# Reading a minibinder's interface with an FHA domain protein

The target is a protein from Actinomycetota containing a forkhead-associated (FHA) domain, a fold known for recognizing phosphothreonine peptides. The site spans loops and strands, mixing charged and polar side chains with hydrophobic ones.

Target sequence: MHDEESAVERTMSLDSQPAVDEGTVHRLSPHDQAAVDALGEDDALLIVHYGPNQGARFLLDVDVTTAGRSVSGDIFLDDVTVSREHVQFIRDGRDFYVRDAGSLNGTYVNRVLTTEALLHDGDEVQIGKYRMTFYPGRTS

Starting minibinder, 90 residues: QHYQREATEEELRDIQAYGRYYLDEEWGIGEEDGYQMVAPTINVGPDDDADDGSLVPIVTAAFEDENGNVVPPIFSLEEAREYARRQRQQ

Folding the sequences together gives this model.
């Protein structure tokens, strides 16, 4: 009668977080944390925490990764709020930045409308309804 | 083929109601957090999947709190209309 999956995933991780951004930052599941921990130091991961296809992971392991509603792009975001060619994620050494590609609805980084931004660990990128968090590879 | 327009008064009511729900569900921002809607924009563009000239209005809403923090939820106008319709039928 009830959906057990939705009831389980939140109760076990409730340690009081600071009120930094209750609506955006999430405690990573063990699987997501393992994926982040496994990144090469020049790579990064985007994890969709809100929006369609919640939980999706996208590996940034090349110098230019395109994202949008076009199936020909590298990251396929199938929602009407996303432009066909919405953004590019660009790797420069160990740095990544996001560049809006002329989208209709804009690209937001940490809730600020952004044409281009250098991404830092934990930054939120909003593309239409998709809100994803950037996790760079760890230097070890 | 892309344009912006203002919401009608009826559309603003739908957008306001759904925007509150959307903030709570997708941003974890409740009424106690003091966000108010500020001048939403409707962006109208082609439905990329339909390739028949269909136009899809997308709402870019801005909600501000008393400290000037802004939250920009994005959703389709159809979602807001459907939500409002269901609320009236309760």
């Amino acid at each position: 009668m009830h959906d057990e999956e939705s009831a389980v995933e939140r109760t076990m991780s409730l340690d009081s977080q600071p009120a930094v951004d209750e609506g955006t930052v999430h405690r990573l599941s063990p699987h997501d944390q393992a994926a982040v921990d496994a990144l090469g130091e020049d790579d990064a991961l985007l994890i969709v925490h809100y929006g369609p296809n919640q939980g999706a992971r996208f590996l940034l392991d090349v110098d230019v990764t395109t994202a949008g509603r076009s199936v020909s792009g590298d990251i396929f975001l199938d929602d009407v709020t996303v432009s066909r060619e919405h953004v590019q994620f660009i790797r420069d050494g160990r740095d990544f930045y996001v560049r809006d590609a002329g989208s209709l609805n804009g690209t937001y980084v940490n809730r600020v409308l952004t044409t281009e931004a250098l991404l830092h660990d934990g930054d939120e990128v909003q593309i239409g309804k998709y809100r994803m968090t950037f996790y760079p590879g760890r230097t070890s | 083929q892309h344009y912006q327009r203002e919401a009608t008064e009826e559309e603003l009511r739908d957008i306001q109601a759904y925007g509150r729900y959307y903030l709570d569900e997708e941003w974890g921002i409740g009424e106690e957090d003091g966000y108010q809607m500020v001048a939403p924009t409707i962006n109208v563009g082609p439905d990329d999947d339909a390739d028949d000239g269909s136009l899809v209005p997308i709402v870019t809403a801005a909600f501000e709190d008393e400290n000037g923090n802004v939250v920009p939820p994005i959703f389709s106008l159809e979602e807001a209309r459907e939500y409002a319709r269901r609320q009236r039928q309760q």

All structures and outcomes here are computed, and none has been confirmed by experiment. Each mutant is built on and compared with the incumbent, the best design so far. Substitutions are always in the binder.

## Asp14Glu

Q: Asp14, in helix 1, has no lasting contact with the target. What does a longer acid do?

A: The mutant is a better predicted binder and becomes the incumbent. Glu14 makes no lasting contact either, so the contacts leave the gain unexplained.

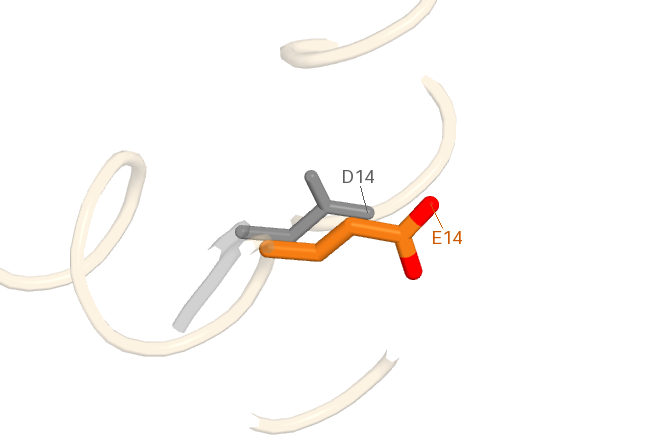
Asp14Glu, with the old side chain gray and the new one orange; target residues, blue in close-ups, are too distant to appear here. Throughout, dashed lines are the polar contacts of just the one model drawn; some don't hold up in repeat predictions, and the text doesn't count them.

## Glu26Tyr/Asn43Met/Val44Tyr/Glu79Asp

Q: Glu26's backbone hydrogen-bonds to target Arg131, and Glu79 pairs with target Lys129. In strand 2, Asn43 hydrogen-bonds to target Leu104 and Asn105, while Val44 grazes that leucine. What if all four change?

A: The mutant badly underperforms in silico and cannot be placed reliably on the target. Lost polar contacts may contribute, but no substitution can be singled out.

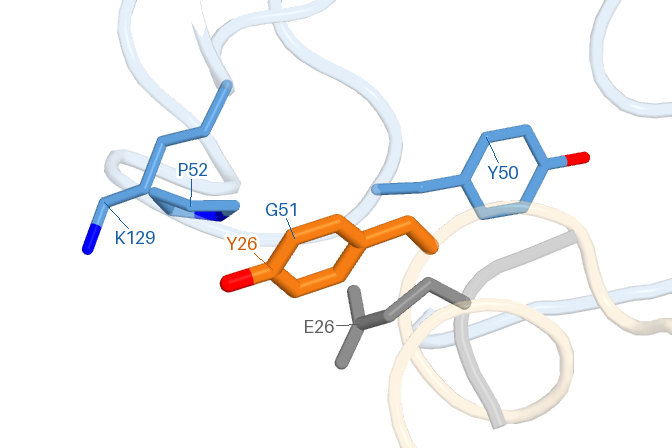
Glu26Tyr with target Tyr50, Gly51, Pro52 and Lys129.

## Gly45Gln

Q: Gly45, in strand 2, only brushes target Leu104. What happens when it gains a side chain?

A: This is a much poorer predicted binder. Gln45 hydrogen-bonds to target Asn105 and the Val80 backbone, and rests against Leu104, while binder Asn43 loses its packing there. The new contacts may come at a neighbor's expense in this setting.

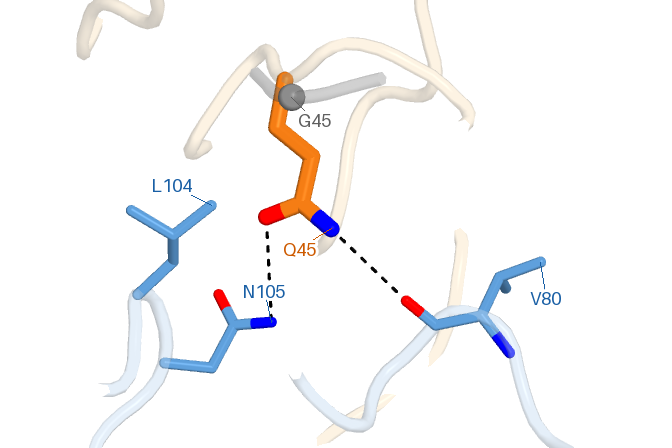
Gly45Gln with target Val80, Leu104 and Asn105.

## His2Phe/Glu26Leu/Asp48Leu/Ile58Val

Q: His2 lies against target Leu104, Glu26 bonds to target Arg131, Asp48 pairs with target Arg69 and Arg84, and Ile58 covers target Val80, Thr81 and Asn105. How do nonpolar replacements fare?

A: They underperform by a wide margin in silico. Leu48 forms no salt bridges, Val58 no longer reaches target Val80, and Phe2 and Leu26 only skim the surface. Any of these losses could matter.

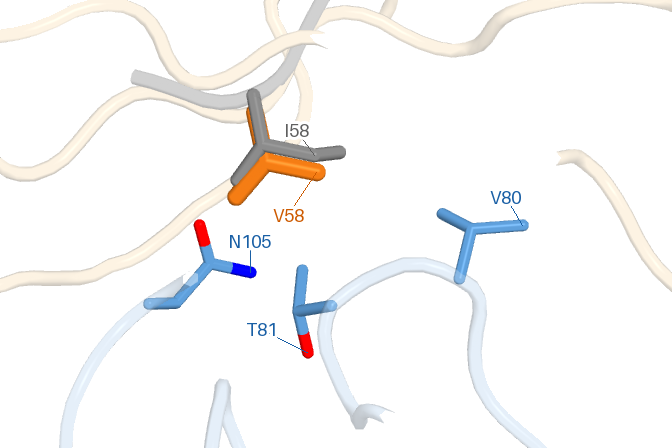
Ile58Val with target Val80, Thr81 and Asn105.

## Asp48Glu

Q: Loop residue Asp48 forms salt bridges with target Arg69 and Arg84. Does length matter when the charge stays the same?

A: Apparently so, as the mutant is a poorer predicted binder. Glu48 holds Arg84 but loses Arg69, and binder Asn43 loses its bond to the target Leu104 backbone. The shorter acid probably fits the local geometry better.

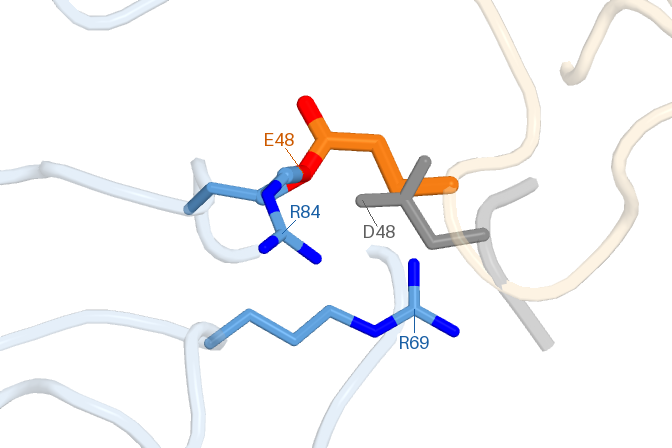
Asp48Glu with target Arg69 and Arg84.

## Trp27Tyr

Q: Trp27, in helix 1, rests against target Arg111, Gln126 and Arg131. What does a smaller aromatic do?

A: It underperforms heavily in silico. Tyr27 still meets both arginines and hydrogen-bonds to Gln126, but the binder shifts on the target. Tryptophan's broader ring may seat these long side chains better.

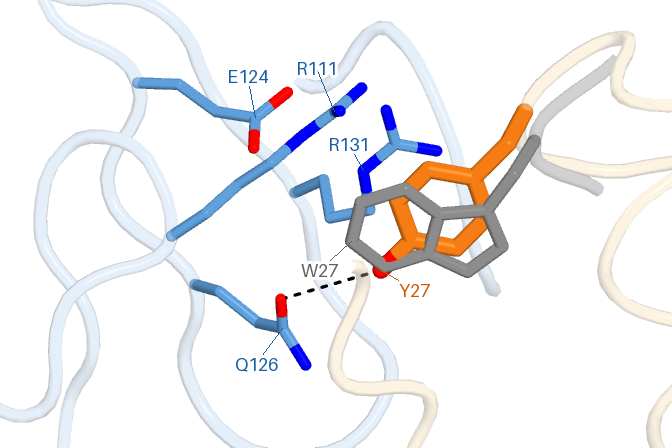
Trp27Tyr with target Arg111, Glu124, Gln126 and Arg131.

## Glu26Tyr/Asn43Asp/Asp47Arg/Glu78Asp

Q: Glu26 bonds to target Arg131, and Asn43 to target Leu104 and Asn105. Asp47 grazes target Arg69 and Val80, while Glu78 has no steady partner. What comes of rearranging the charges?

A: The result is a far poorer predicted binder. Tyr26 lies against target Gly51 and Pro52, Arg47 makes only glancing contacts, and Asp43 disengages. Aspartate lacks asparagine's side-chain hydrogen-bond donor, which may be part of the cost.

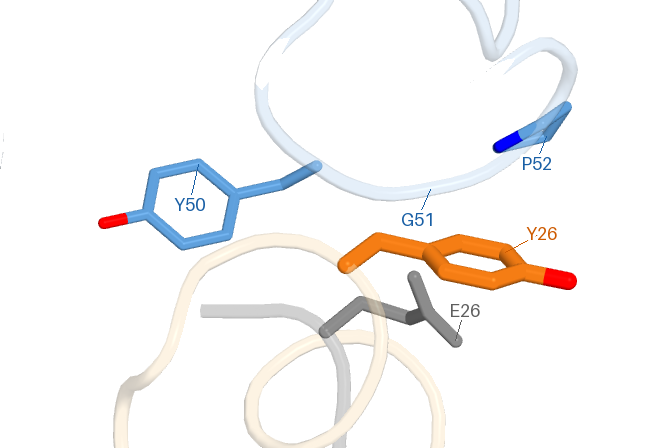
Glu26Tyr with target Tyr50, Gly51 and Pro52.

## Tyr22Leu/Trp27Tyr/Gln36Arg/Asp48Glu

Q: Tyr22 brushes target Lys129, Gln36 has no regular contact, and Trp27 and Asp48 each engage target arginines. How do these substitutions combine?

A: In silico, the mutant greatly underperforms. Tyr27 loses target Gln126, Glu48 keeps a salt bridge only to target Arg69, and Leu22 and Arg36 sit off the interface. The result fits the separate setbacks from Trp27Tyr and Asp48Glu.

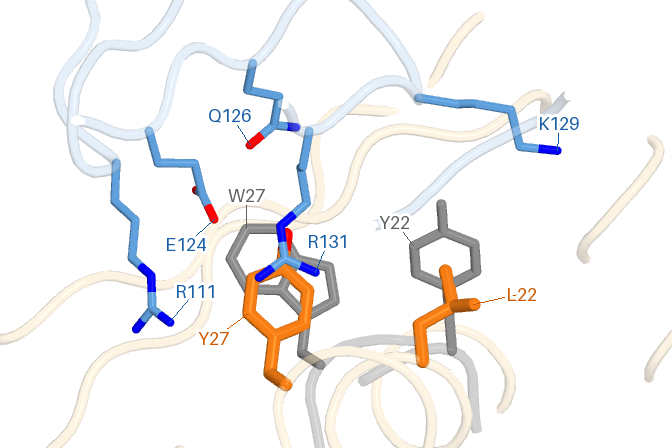
Trp27Tyr and Tyr22Leu with target Arg111, Gln126, Lys129 and Arg131.

## Trp27Leu/Asp49Phe/Val70Tyr/Val71Tyr

Q: Trp27 leans on target Arg111, Gln126 and Arg131, and Asp49 sits near the like-charged target Asp78. In strand 5, Val70 and Val71 graze target Arg111. What if one aromatic goes and three arrive?

A: The mutant is a much poorer predicted binder, with no dependable bound arrangement. Losing the tryptophan is one plausible cause, and crowding by the new rings is another.

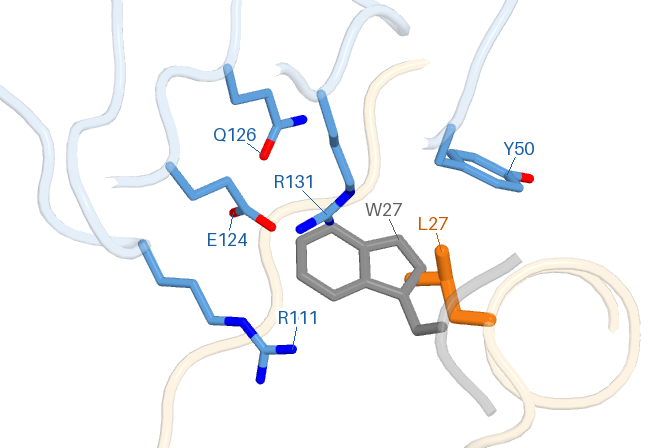
Trp27Leu with target Tyr50, Arg111, Gln126 and Arg131.

## His2Phe/Asn43Asp/Pro46Gln/Ile74Leu

Q: His2 and Asn43 both meet target Leu104, Pro46 skims target Arg69, and Ile74, in strand 6, sits against target Thr81 and Gly128. How does this set fare?

A: It underperforms severely in silico. The binder's placement is too uncertain to read contacts, though Asn43Asp again removes an amide that bonds to the target.

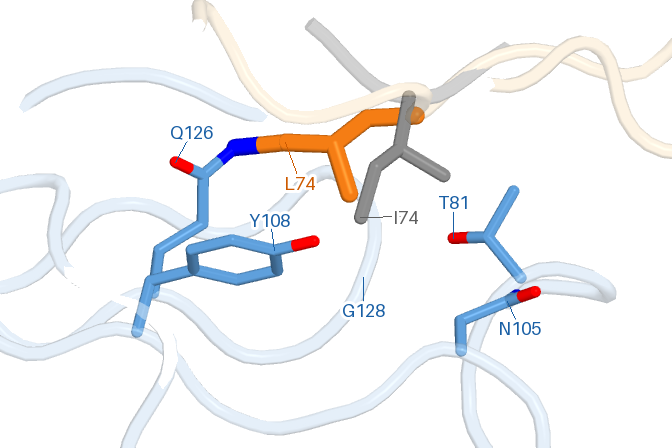
Ile74Leu with target Thr81, Asn105, Tyr108 and Gly128.

## Glu26Tyr/Asp49His/Pro73Thr/Glu79Tyr

Q: Glu26 bonds to target Arg131, Asp49 lies near target Asp78, Pro73 brushes target Gln126, and Glu79 pairs with target Lys129. What follows from replacing three acids and a proline?

A: A far poorer predicted binder emerges. His49 hydrogen-bonds to target Arg69 and Asp78, and Tyr79 trades the salt bridge for a hydrogen bond to target Asp79. The binder shifts and its Asn43 loses its contacts, perhaps outweighing any relief of charge repulsion.

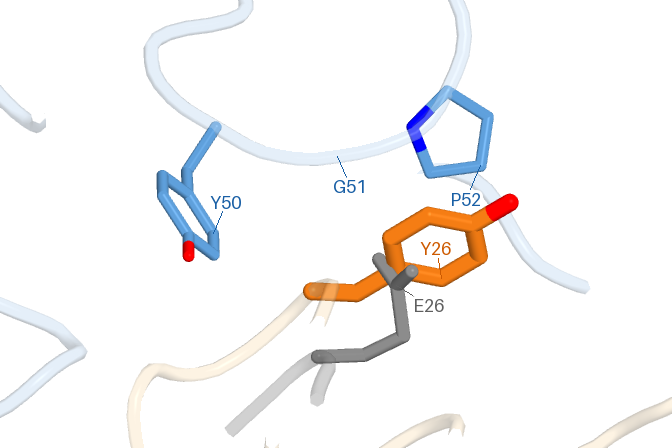
Glu26Tyr beside target Tyr50, Gly51 and Pro52.

## Trp27Phe/Ala50Lys/Ile74Val/Glu79Lys

Q: Trp27 meets target Arg111, Gln126 and Arg131, Ile74 covers target Thr81 and Gly128, and Glu79 pairs with target Lys129. Ala50 has no steady partner. What do smaller hydrophobes and added lysines do?

A: Together they underperform sharply in silico, leaving no trustworthy model of the complex. Reduced packing could contribute, as could repulsion between binder Lys79 and target Lys129.

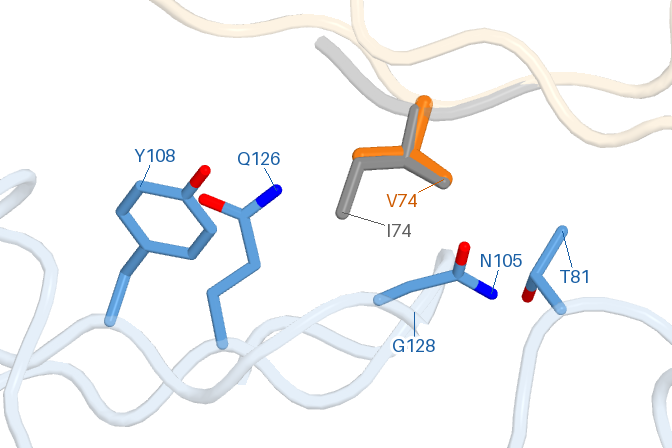
Ile74Val, laid onto the incumbent's pose, with target Thr81, Tyr108 and Gly128.

## Trp27Tyr/Gly45Gln/Asp48Glu/Ala50Arg

Q: Trp27 and Asp48 engage target arginines, Gly45 grazes target Leu104, and Ala50 lacks a lasting contact. What happens when three familiar substitutions join Ala50Arg?

A: The mutant is a poorer predicted binder, though by less than with Trp27Tyr or Gly45Gln alone. Tyr27 bonds to target Gln126 and Gln45 to the target Val80 backbone, while Glu48 loses target Arg69. The effects evidently do not simply add.

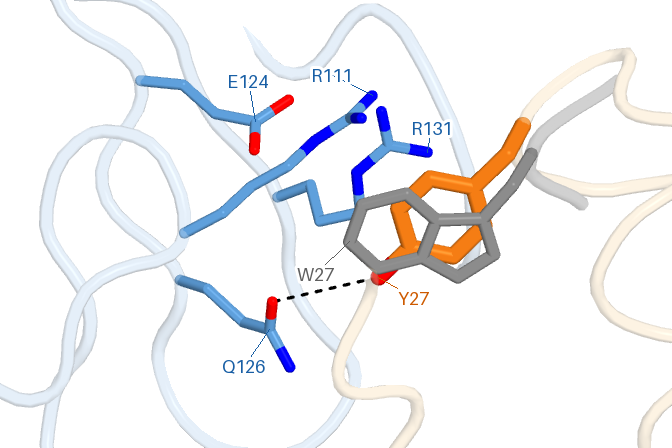
Trp27Tyr beside target Arg111, Glu124, Gln126 and Arg131.

## Val44Ile

Q: Val44, in strand 2, lightly touches target Leu104. Does an extra carbon register?

A: It does, and the mutant underperforms in silico. Ile44 has no stable target contact, but losing so faint a touch explains little.

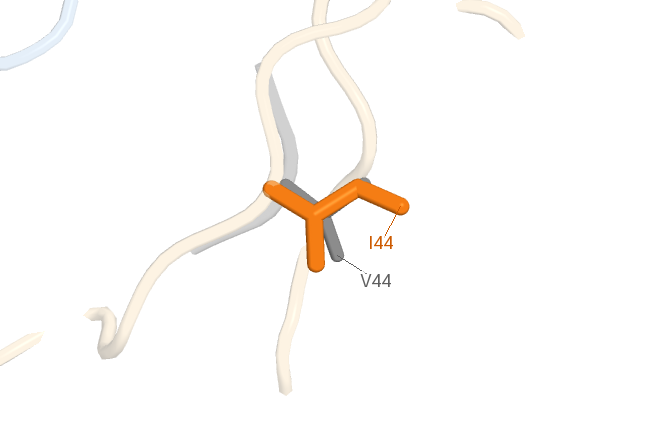
Val44Ile, with no target residue near enough to draw.

## His2Arg

Q: His2, in the N-terminal loop, rests on target Leu104. What does arginine do there?

A: The two designs are about level in silico, so the incumbent stays. Arg2 keeps the packing and adds hydrogen bonds to the backbone of target Gly102 and Ser103. These may only repay the cost of ordering a flexible side chain.

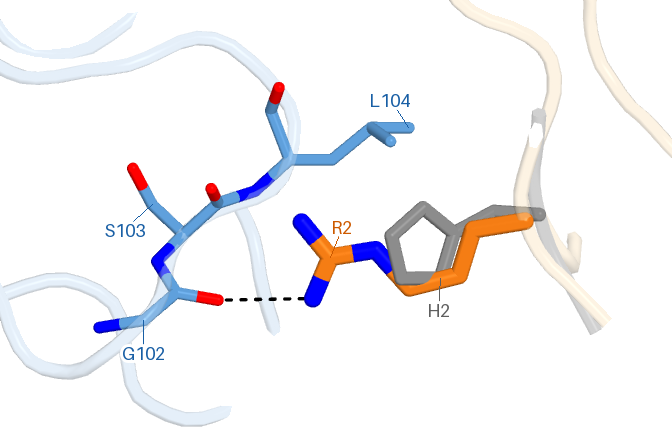
His2Arg with target Gly102, Ser103 and Leu104.

## Glu26Asp/Pro46Gln/Ile58Pro/Glu79Val

Q: Glu26 bonds to target Arg131, Pro46 skims target Arg69, Ile58 covers target Val80, Thr81 and Asn105, and Glu79 pairs with target Lys129. What does replacing them bring?

A: It yields a much poorer predicted binder whose position on the target is unresolved. Proline lacks a backbone NH and may disrupt strand 3, while valine cannot form a salt bridge.

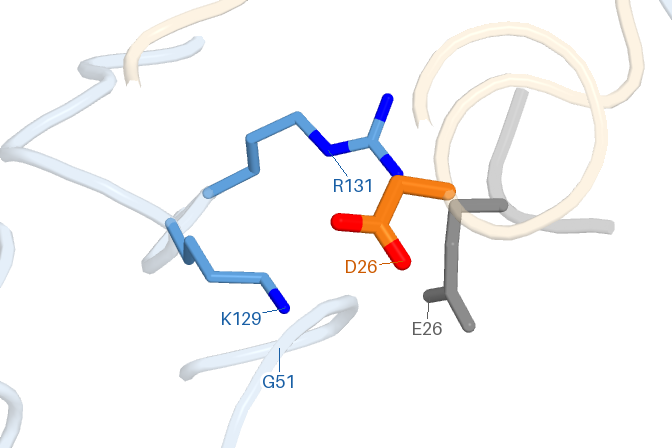
Glu26Asp with target Gly51, Lys129 and Arg131.

## Ile58His

Q: Ile58, in strand 3, sits against target Val80, Thr81 and Asn105. How does a polar ring compare?

A: Histidine underperforms by a large margin in silico. It keeps those partners, reaches target Leu104 and bonds to the Val80 backbone. However, binder Val56 loses Val80 and binder Asn43 loses its bond to Leu104, suggesting that the ring unsettles its neighbors.

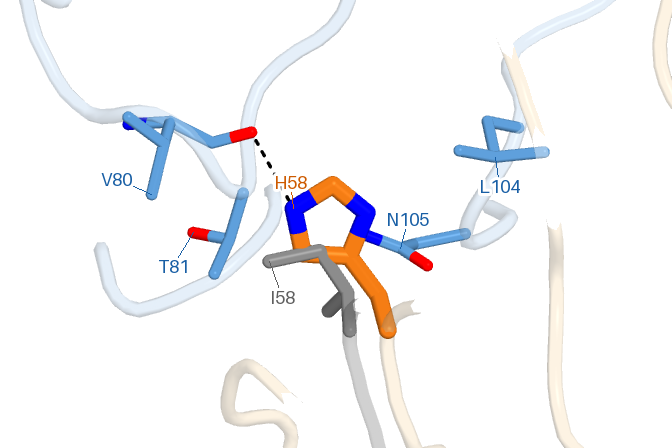
Ile58His with target Val80, Thr81, Leu104 and Asn105.

## Glu14Asp/Gly45Gln/Pro72Tyr/Ser76Thr

Q: Glu14 and Ser76 have no steady partners, and Gly45 brushes target Leu104. Loop residue Pro72 lies against target Tyr108 and Arg111, its backbone bonded to target Gln126. How does this combination fare?

A: It outperforms the incumbent in silico, and all four substitutions are kept. Gln45 rests on target Leu104 and bonds to the backbone of target Val80, a residue Thr76 now grazes. Tyr72 retains the Tyr108 and Gln126 contacts, binder Val71 takes over at Arg111, and Asp14 stays off the interface. Since Gly45Gln alone is costly, its effect probably depends on the accompanying substitutions, and none can take sole credit.

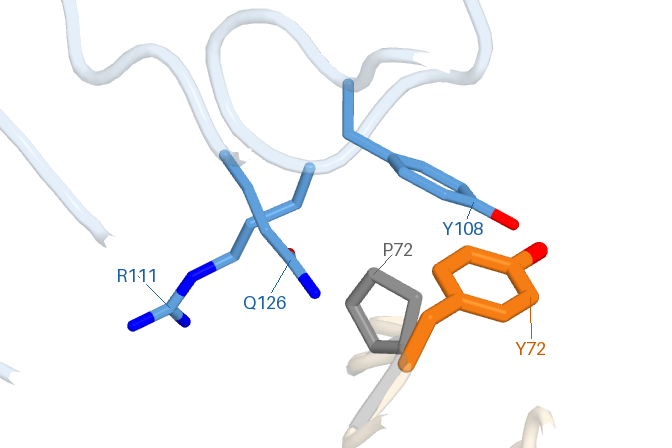
Pro72Tyr with target Tyr108, Arg111 and Gln126.

## Gly45Gln/Pro72Tyr/Ser76Thr in the whole complex

The best design overall is a far better predicted binder than the start. With position 14 back to aspartate, it differs by Gly45Gln/Pro72Tyr/Ser76Thr.

Final sequence: QHYQREATEEELRDIQAYGRYYLDEEWGIGEEDGYQMVAPTINVQPDDDADDGSLVPIVTAAFEDENGNVVYPIFTLEEAREYARRQRQQ

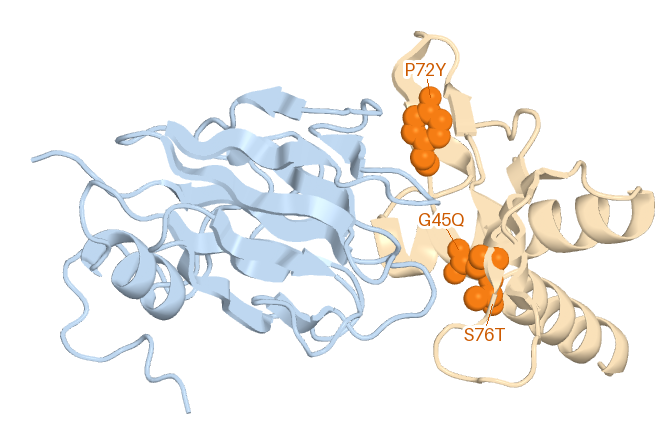
The final complex, with the target pale blue, the binder pale orange and side chains that differ from the start as orange spheres.

## What this target wants

The predictions favor a broad aromatic, Trp27, against target Gln126 and Arg131; a short acid, Asp48, beside target Arg69 and Arg84; and a branched hydrophobe, Ile58, over target Thr81 and Asn105. Single substitutions support each preference, as well as valine over isoleucine at position 44.

They also appear to favor the Asn43 amide at target Leu104 and Asn105, hydrophobic Ile74 at target Thr81 and Gly128, and acidic Glu79 at target Lys129, though these positions change only in groups. Binder positions 26 and 72 contribute backbone hydrogen bonds, and position 2 accepts histidine or arginine. Gln45, Tyr72 and Thr76 are supported only as a set.

The models argue against shrinking Trp27, lengthening Asp48 or putting histidine at position 58. Above all, they give little reward for new hydrogen bonds that come at the expense of a neighbor's contacts.